# Designing an antibody Fv against dihydrodipicolinate reductase

The target was dihydrodipicolinate reductase from Paracoccaceae, possibly a single domain of it.

Target sequence: MKSAAIAILLLIGASGAASAQEVWNRLKGLDLNNGLVAQRLRFDDGATQSFGEDGSTRYAGDTSRRGHWKVAEDKLCAAWPPTVDWACYRVHRSGDGKRLRFTAEDGSETFATYMSR

Starting Fv, numbered sequentially along each chain: VH: QVQLPESGPRLVKPSETLSLTCSVSGESITSGDYEWTWIRQHPGKGLEWIGNILYDGLAIYSPSLKTRLTISIDTSKNQFYLRLNSATAADTAVYYCARSLIVGINGPFFDAGLGVWGQGTTVTVSS VL: DIVMTQSPLSLPVTPGEPASISCRSSQSLVDPYGKSWLDWYLQKPGQSPQLLIYLASNRASGVPDRFSGSGSGTYFTLKISRVEAEDVGVYYCMQNLQYPDTFGQGTKVEIK

This is the structural model for those sequences.
């Protein structure tokens, strides 16, 4: 139950592939933090997520969750209680700056688009 | 001081929409760190969390009400709203708006939790 | 949904004496930083609820030091070291770790 809940919240957003012409730039450290803070994202499956400056995050989808986020070792790490373990992702931004790709440790990918406020 | 008066019709007919407004005064609703929250209390009963909204419009709903519920926010008016469609007698309650602070890793510099409440407004769903 | 169970549901008290209310959650309320996301609220007669304790043990601003919270994980206690007449009302625990936020049934504290 616990492992599946973590995977559902972050890894199942949506799948897609970058086009052969699309450039993806790795976000690290402060650039990663600044690329998420105070932003709302829409995943390809329609779920949304917001990232608070205080390290809080909220996910609204089929199951909605409060979670915690941080940037550690140039990755986005999130924890979704009741699970206390952190799951970490490499994050890339598309060349046009409109989309994000999240790559889990197992190589699975999830895609989101920045939303206007 | 921050105040959260609720307003709206006190009597709603069955099948109609229950609509309430929470007016925020004493601070900007756009602070970014709060969940703007609706809570209700049925006659003689305890408290029930209904849902909340962030200043950016992200709304979270109680699963039991999700199919009938819309929470929205208007930052230019410093207000947030509750709409509950297809009202029944089971929706009769005192409705509160409240401000919740959910503390991150920096610890509590301010009171976390539902630290500010409106005075409550009674809504009766009846023929 | 996380179920919150309070005990007792009714608590008659004599002013000057201590009182204790317990709250149990159906799941752990611990976050990755070791904090338990359990609040206590008091609703005095005719009033809106007011926050007493947040994150299991932190007293909210303006709350007298006779109120204290303790516990972690799934079992929590609110204590009033010396009950005063103004402390009557219904006390609720609440978890805000996991949506939907859920309250206990309430403990009615009243003067004997």
């Amino acid at each position: 139950m616990k492992s599946a809940a973590i995977a559902i919240l972050l890894l199942i957003g949506a799948s897609g592939a970058a086009s052969a012409q699309e450039v993806w730039n790795r976000l690290k450290g402060l650039d990663l933090n600044n690329g998420l803070v105070a932003q709302r994202l829409r995943f390809d499956d329609g779920a949304t997520q917001s990232f608070g400056e205080d390290g809080s995050t909220r996910y609204a989808g089929d199951t909605s969750r409060r979670g915690h986020w941080k940037v550690a070792e140039d990755k986005l790490c999130a924890a979704w209680p009741p699970t206390v373990d952190w799951a970490c992702y490499r994050v890339h931004r598309s060349g046009d700056g409109k989309r994000l790709r999240f790559t889990a440790e197992d190589g699975s990918e999830t895609f989101a688009t920045y939303m206007s406020r | 001081q921050v105040q959260l008066p609720e307003s709206g019709p006190r009597l709603v007919k069955p099948s109609e929409t229950l609509s309430l407004t929470c007016s925020v005064s004493g601070e900007s609703i756009t602070s970014g760190d709060y969940e703007w929250t609706w809570i209700r209390q049925h006659p003689g009963k305890g408290l029930e969390w209904i849902g909340n909204i962030l200043y950016d419009g992200l709304a979270i709903y109680s699963p039991s009400l999700k199919t009938r519920l819309t929470i929205s926010i208007d930052t230019s008016k410093n207000q947030f709203y509750l709409r509950l469609n297809s009202a029944t007698a089971a929706d009769t309650a005192v409705y509160y708006c409240a401000r919740s602070l959910i503390v991150g890793i920096n610890g509590p510099f301010f009171d976390a939790g539902l630290g500010v409440w409106g005075q409550g407004t009674t809504v009766t769903v009846s023929s | 949904d996380i179920v919150m169970t309070q005990s007792p549901l009714s608590l008659p008290v004599t002013p000057g004496e201590p009182a204790s209310i317990s709250c149990r959650s159906s799941q752990s309320l611990v976050d990755p930083y070791g904090k338990s996301w359990l609040d206590w609220y008091l609703q005095k007669p005719g009033q809106s609820p007011q926050l007493l304790i947040y994150l299991a043990s932190n007293r909210a601003s303006g709350v007298p030091d006779r109120f204290s919270g303790s516990g972690s994980g799934t079992y929590f206690t609110l204590k009033i070291s010396r009950v005063e007449a103004e402390d009557v009302g219904v006390y609720y625990c609440m978890q805000n770790l996991q949506y939907p936020d859920t309250f206990g049934q309430g403990t009615k504290v009243e003067i004997k």

All structures and effects described here were computed rather than measured, with each outcome drawn from a comparison of predicted interfaces.

## The light-chain loops and the acidic contacts

The first mutant, light P32->I in CDR-L1, ranked better than the starting design. The proline had rested against target H68, A79, V84 and W86. Isoleucine kept these neighbours and reached D85 as well, although heavy E35 and heavy I102 lost packing against target R58 and R66, respectively. A branched hydrocarbon side chain probably covered this largely nonpolar patch more fully. The mutant became the template, the best design so far and the base for further replacements.

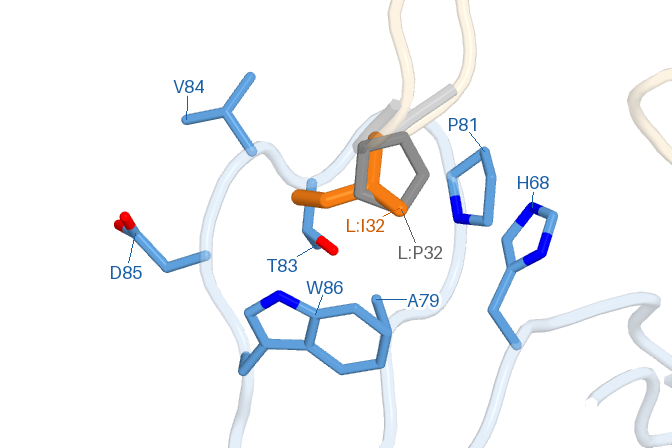
Light P32->I among target H68, A79, V84, D85 and W86, with the old side chain gray, the new one orange and target residues blue. Throughout, dashed lines are the polar contacts of just the one model drawn; the text follows the consensus of the predictions, so the two can differ.

With light Y99->E in CDR-L3, computed binding went down sharply. The tyrosine had lain against target S64, R65 and R66 and hydrogen-bonded to R66, whereas the mutant could not be placed reliably. An acid might seem a natural partner for arginines, but it apparently could not substitute for the broad surface of the ring. Y99 stayed.

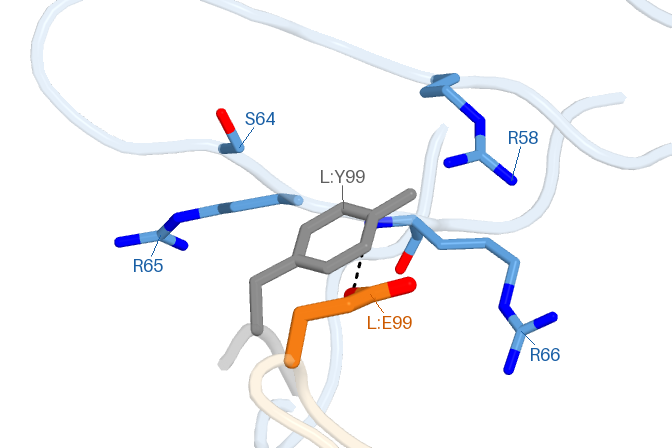
Light Y99->E beside target R58, S64, R65 and R66.

The combination heavy D33->T + heavy E35->H + light D101->E ranked far worse and was dropped. In CDR-H1, D33 had sat near the like charge of target D54, while E35 had formed salt bridges with target R58 and R66. Light D101, in CDR-L3, had also paired with R66. The mutant had no trustworthy binding geometry. Disturbing the acids around these arginines was a plausible cause, but the three replacements could not be separated.

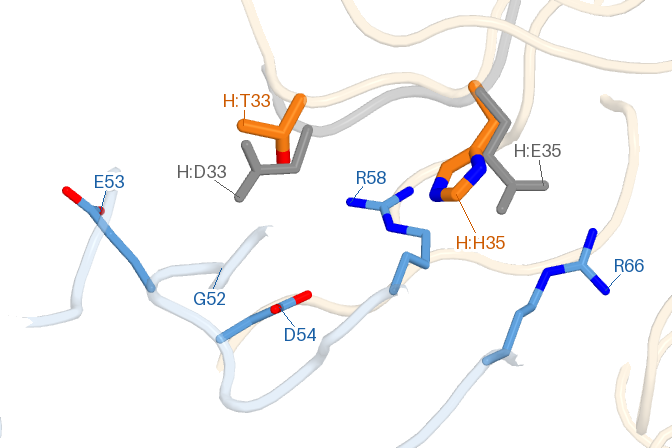
Heavy E35->H and heavy D33->T, laid onto the template's pose, with target G52, E53, D54, R58 and R66.

Light D31->G, in CDR-L1, lowered computed binding greatly. The aspartate had leaned on target H68, and without it the model found no convincing complex. Glycine removes the side chain and frees the backbone, so either a lost contact or a looser loop could have been responsible. The template kept D31.

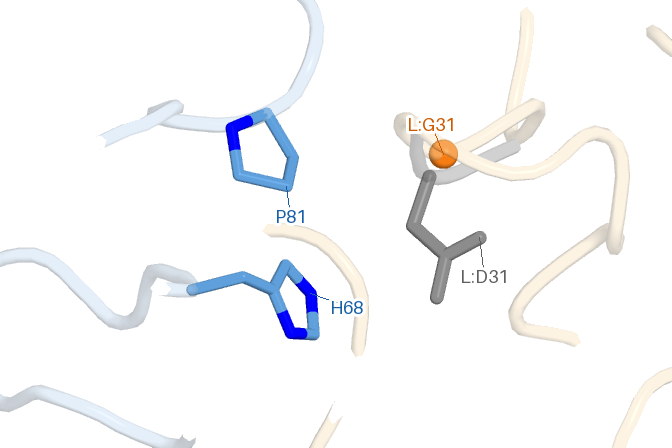
Light D31->G near target H68 and P81.

Light Y33->A, in the same loop, left the ranking about level. The tyrosine had covered target H68 and W86, while alanine made no lasting contact. Heavy I105 now packed against those same residues, giving up its backbone hydrogen bond with target D54. This compensation may explain why losing a large ring cost so little. With no gain, the replacement was not carried forward.

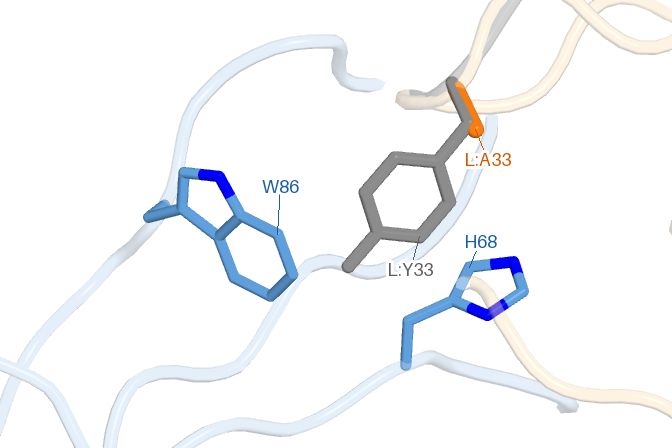
Light Y33->A beside target H68 and W86.

For light L97->R in CDR-L3, the ranking was much worse. Leucine had sat against target P81, a nonpolar contact, and the arginine mutant had no dependable pose. A long, charged side chain was probably a poor match for the proline ring, and L97 was retained.

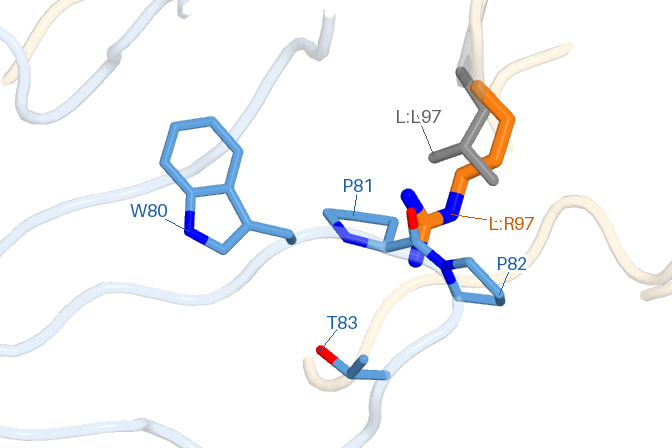
Light L97->R, laid onto the template's pose, with target W80, P81, P82 and T83.

## Around target D54, R58 and H68

Computed binding went down with heavy D33->R + heavy L54->Q + heavy N106->I. In CDR-H1, R33 packed against target D54, removing the like-charge pairing. In CDR-H2, Q54 kept the leucine's contact with target R58 and added a hydrogen bond. In CDR-H3, I106 only grazed target D54, where the asparagine had made a backbone hydrogen bond.

Elsewhere, heavy N52 and heavy L58 gained hydrogen bonds to target R58 and heavy I102 regained contact with R66, but heavy D56 lost its hydrogen bond to target S50. The lost bonds may have outweighed the gains, though the contacts gave no clear explanation. All three replacements were discarded.

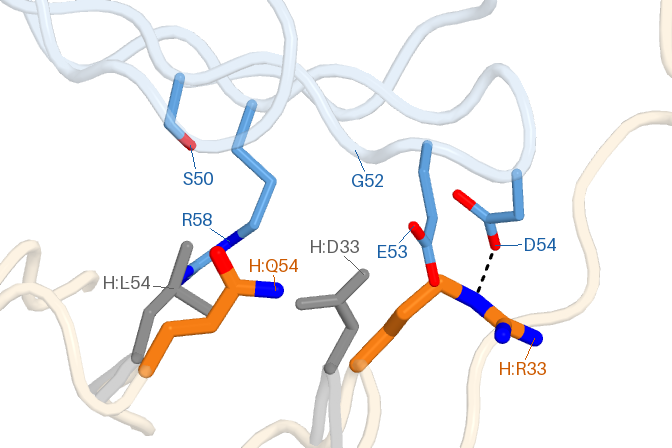
Heavy L54->Q and heavy D33->R with target S50, G52, E53, D54 and R58.

Light D31->N ranked far below the template. Asparagine is close in size to the aspartate that had touched target H68, yet the complex could no longer be modelled with confidence. Together with the glycine result, this suggested that the carboxylate itself mattered, whether for meeting the histidine or for shaping CDR-L1. D31 again stayed.

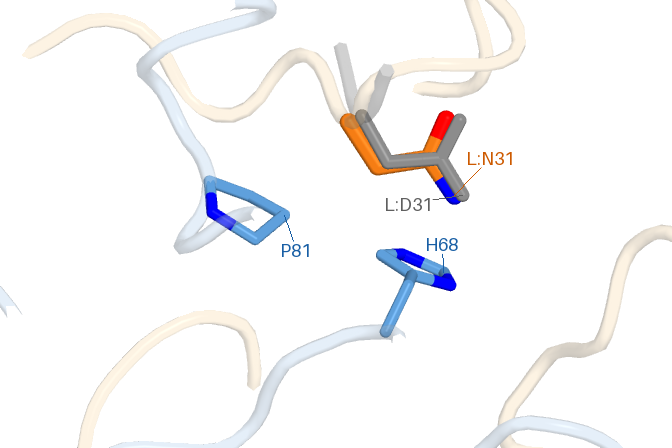
Light D31->N near target H68 and P81.

Heavy E35->Q caused a steep fall in computed binding and was rejected. The glutamate's salt bridges with target R58 and R66 gave way to an uncertain pose. Glutamine preserves the shape but removes the charge, so the charge was probably what counted. Losing it may also have been enough to undermine the earlier combination containing heavy E35->H.

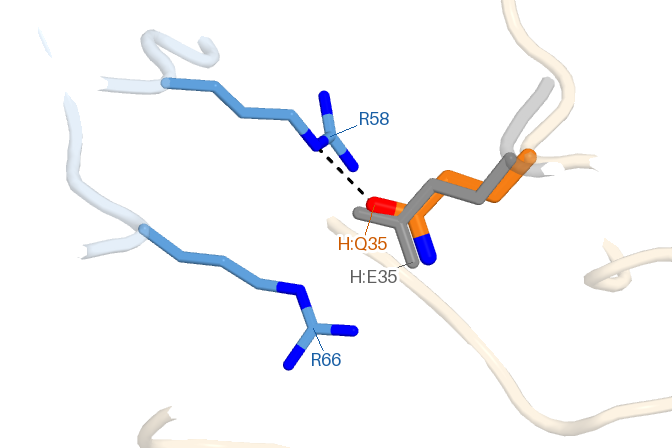
Heavy E35->Q facing target R58 and R66.

## CDR-H3 and CDR-L3

Heavy G104->S, in CDR-H3, raised computed binding. The glycine backbone had hydrogen-bonded to target D54, whereas serine had no persistent contact with the target. Heavy I105 also lost its backbone bond with D54, and heavy framework residue K66 its bond to the backbone of target G61. In exchange, heavy D33 settled against target G52 and hydrogen-bonded to the backbone of E53, and heavy E35 packed against target R58 again.

The benefit therefore seemed indirect: serine allows fewer backbone conformations than glycine and may have reseated the loop. This mutant became the template.

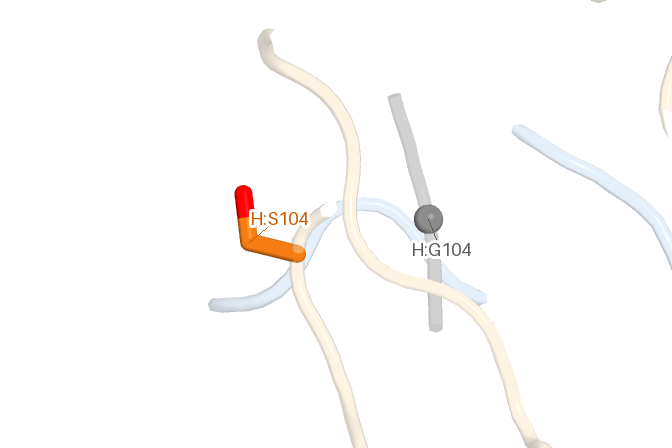
Heavy G104->S, with the earlier binder laid onto the new pose and no target residue close enough to be drawn.

Light Y99->D ranked far worse than this template. Like glutamate before it, aspartate left no credible pose in place of the tyrosine's contacts with target S64, R65 and R66. Two acids of different length had now given the same result, suggesting that the site needed the ring and its hydroxyl, or disfavored another negative charge. Y99 was kept.

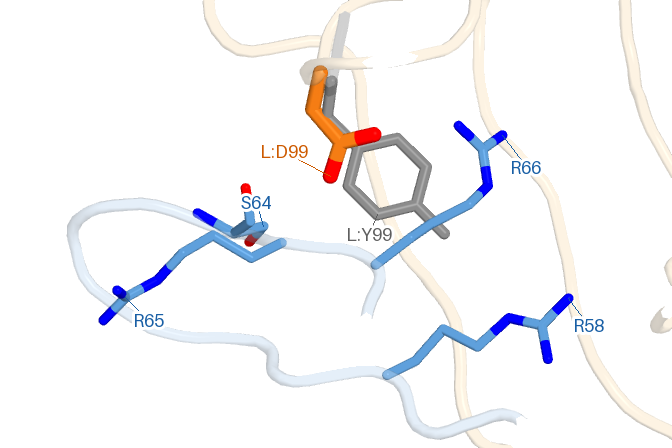
Light Y99->D, laid onto the template's pose, with target R58, S64, R65 and R66.

Computed binding went up with heavy I102->F + heavy D111->S + light Q98->Y. In CDR-H3, F102 packed against target D54, which isoleucine had only brushed. S111 made little contact, shedding both the aspartate's repulsion with target D54 and its salt bridge with R58. In CDR-L3, Y98 rested on target P81, where glutamine had scarcely reached P81 and P82.

Heavy K66 recovered its bond to target G61, and light D31 traded a hydrogen bond with target H68 for packing. Heavy E35 and heavy F110 lost packing against target R66 and H68, respectively. Larger rings filling gaps and reduced repulsion were both plausible benefits, but no replacement could be credited alone. All three entered the template.

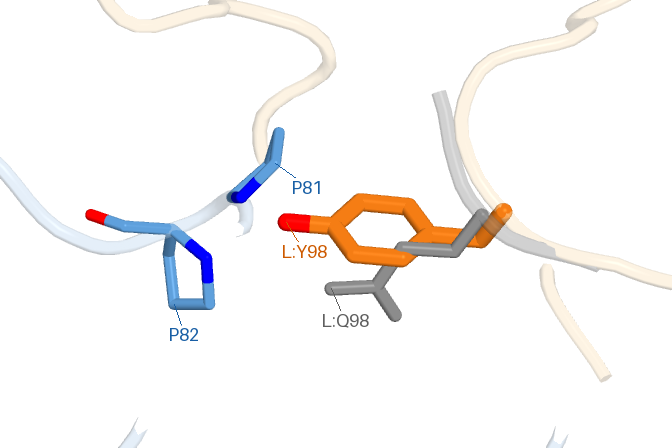
Light Q98->Y beside target P81 and P82.

## CDR-H2 and the target strands

Heavy D33->S + heavy D56->N + light W37->Q ranked much worse and was set aside. S33 largely lost the aspartate's hold on target G52 and E53. In CDR-H2, N56 kept the hydrogen bond to target S50 but exchanged the packing and backbone bond with R40 for a bond to the backbone of Q39. In CDR-L1, Q37 lost the tryptophan's marginal contact with target H68.

Packing also disappeared between heavy E35 and target R58, light I32 and target D85, and light Y33 and target W86. The interface seemed to loosen in several places, with no single replacement identifiable as the cause.

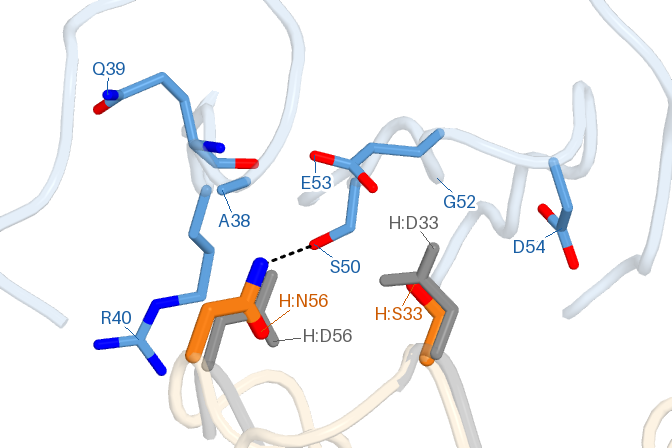
Heavy D56->N and heavy D33->S with target Q39, R40, S50, G52, E53 and D54.

Heavy L58->E, in CDR-H2, sent computed binding far down. Leucine had nestled among target R40, T48, Q49, S50, R58 and A60, and the glutamate mutant yielded no reliable arrangement. Despite the nearby arginines, this site probably called for nonpolar packing, since burying a carboxylate means stripping away its water. L58 remained.

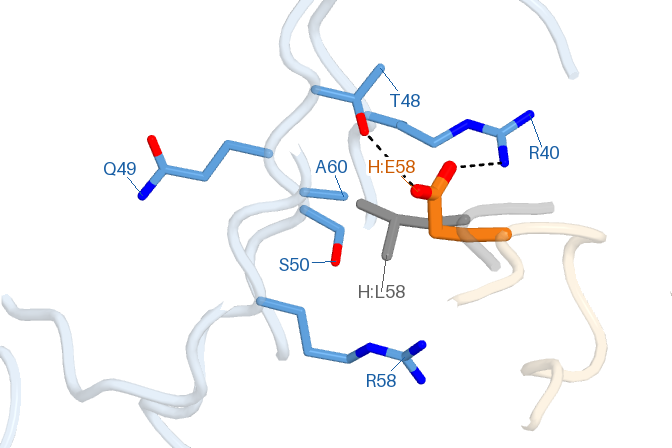
Heavy L58->E among target R40, T48, Q49, S50, R58 and A60.

## What this target wants from a binder

The best design carried light P32->I + light Q98->Y + heavy I102->F + heavy G104->S + heavy D111->S. It ranked far better than the starting Fv, and its interface was predicted with confidence.

Best design: VH: QVQLPESGPRLVKPSETLSLTCSVSGESITSGDYEWTWIRQHPGKGLEWIGNILYDGLAIYSPSLKTRLTISIDTSKNQFYLRLNSATAADTAVYYCARSLFVSINGPFFSAGLGVWGQGTTVTVSS VL: DIVMTQSPLSLPVTPGEPASISCRSSQSLVDIYGKSWLDWYLQKPGQSPQLLIYLASNRASGVPDRFSGSGSGTYFTLKISRVEAEDVGVYYCMQNLYYPDTFGQGTKVEIK

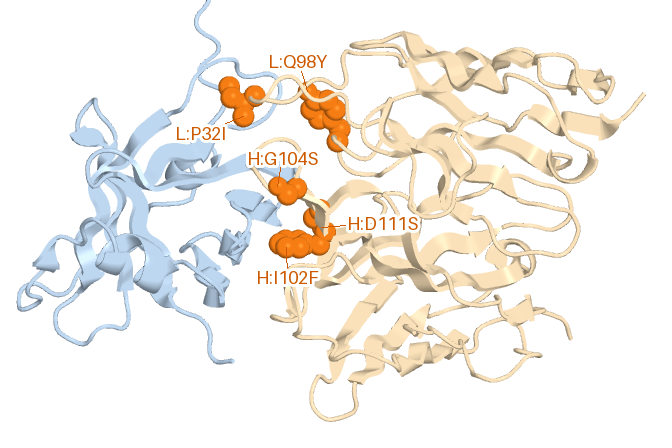
The whole complex, with the target pale blue, the binder pale orange and side chains that differ from the start as orange spheres.

The predictions favored an acid at heavy 35 facing target R58 and R66, tyrosine at light 99 along target S64 to R66, and aspartate at light 31 beside target H68. They also favored nonpolar side chains at heavy 58 on the target strands, light 97 against target P81, and light 32 on the patch around target V84 and W86, where isoleucine outranked proline. Serine was preferred to glycine at heavy 104, while the ring at light 33 appeared dispensable.

Heavy F102, heavy S111 and light Y98 were supported only as a group. Heavy D33, heavy D56 and light D101 all contacted the target in the best design, but were never replaced alone.

The changes to avoid, according to the predictions, were neutralizing heavy E35 or light D31 and placing a charge at the packing positions: acids at heavy 58 or light 99, or arginine at light 97. A nearby target arginine was not, by itself, a reason to add an acid.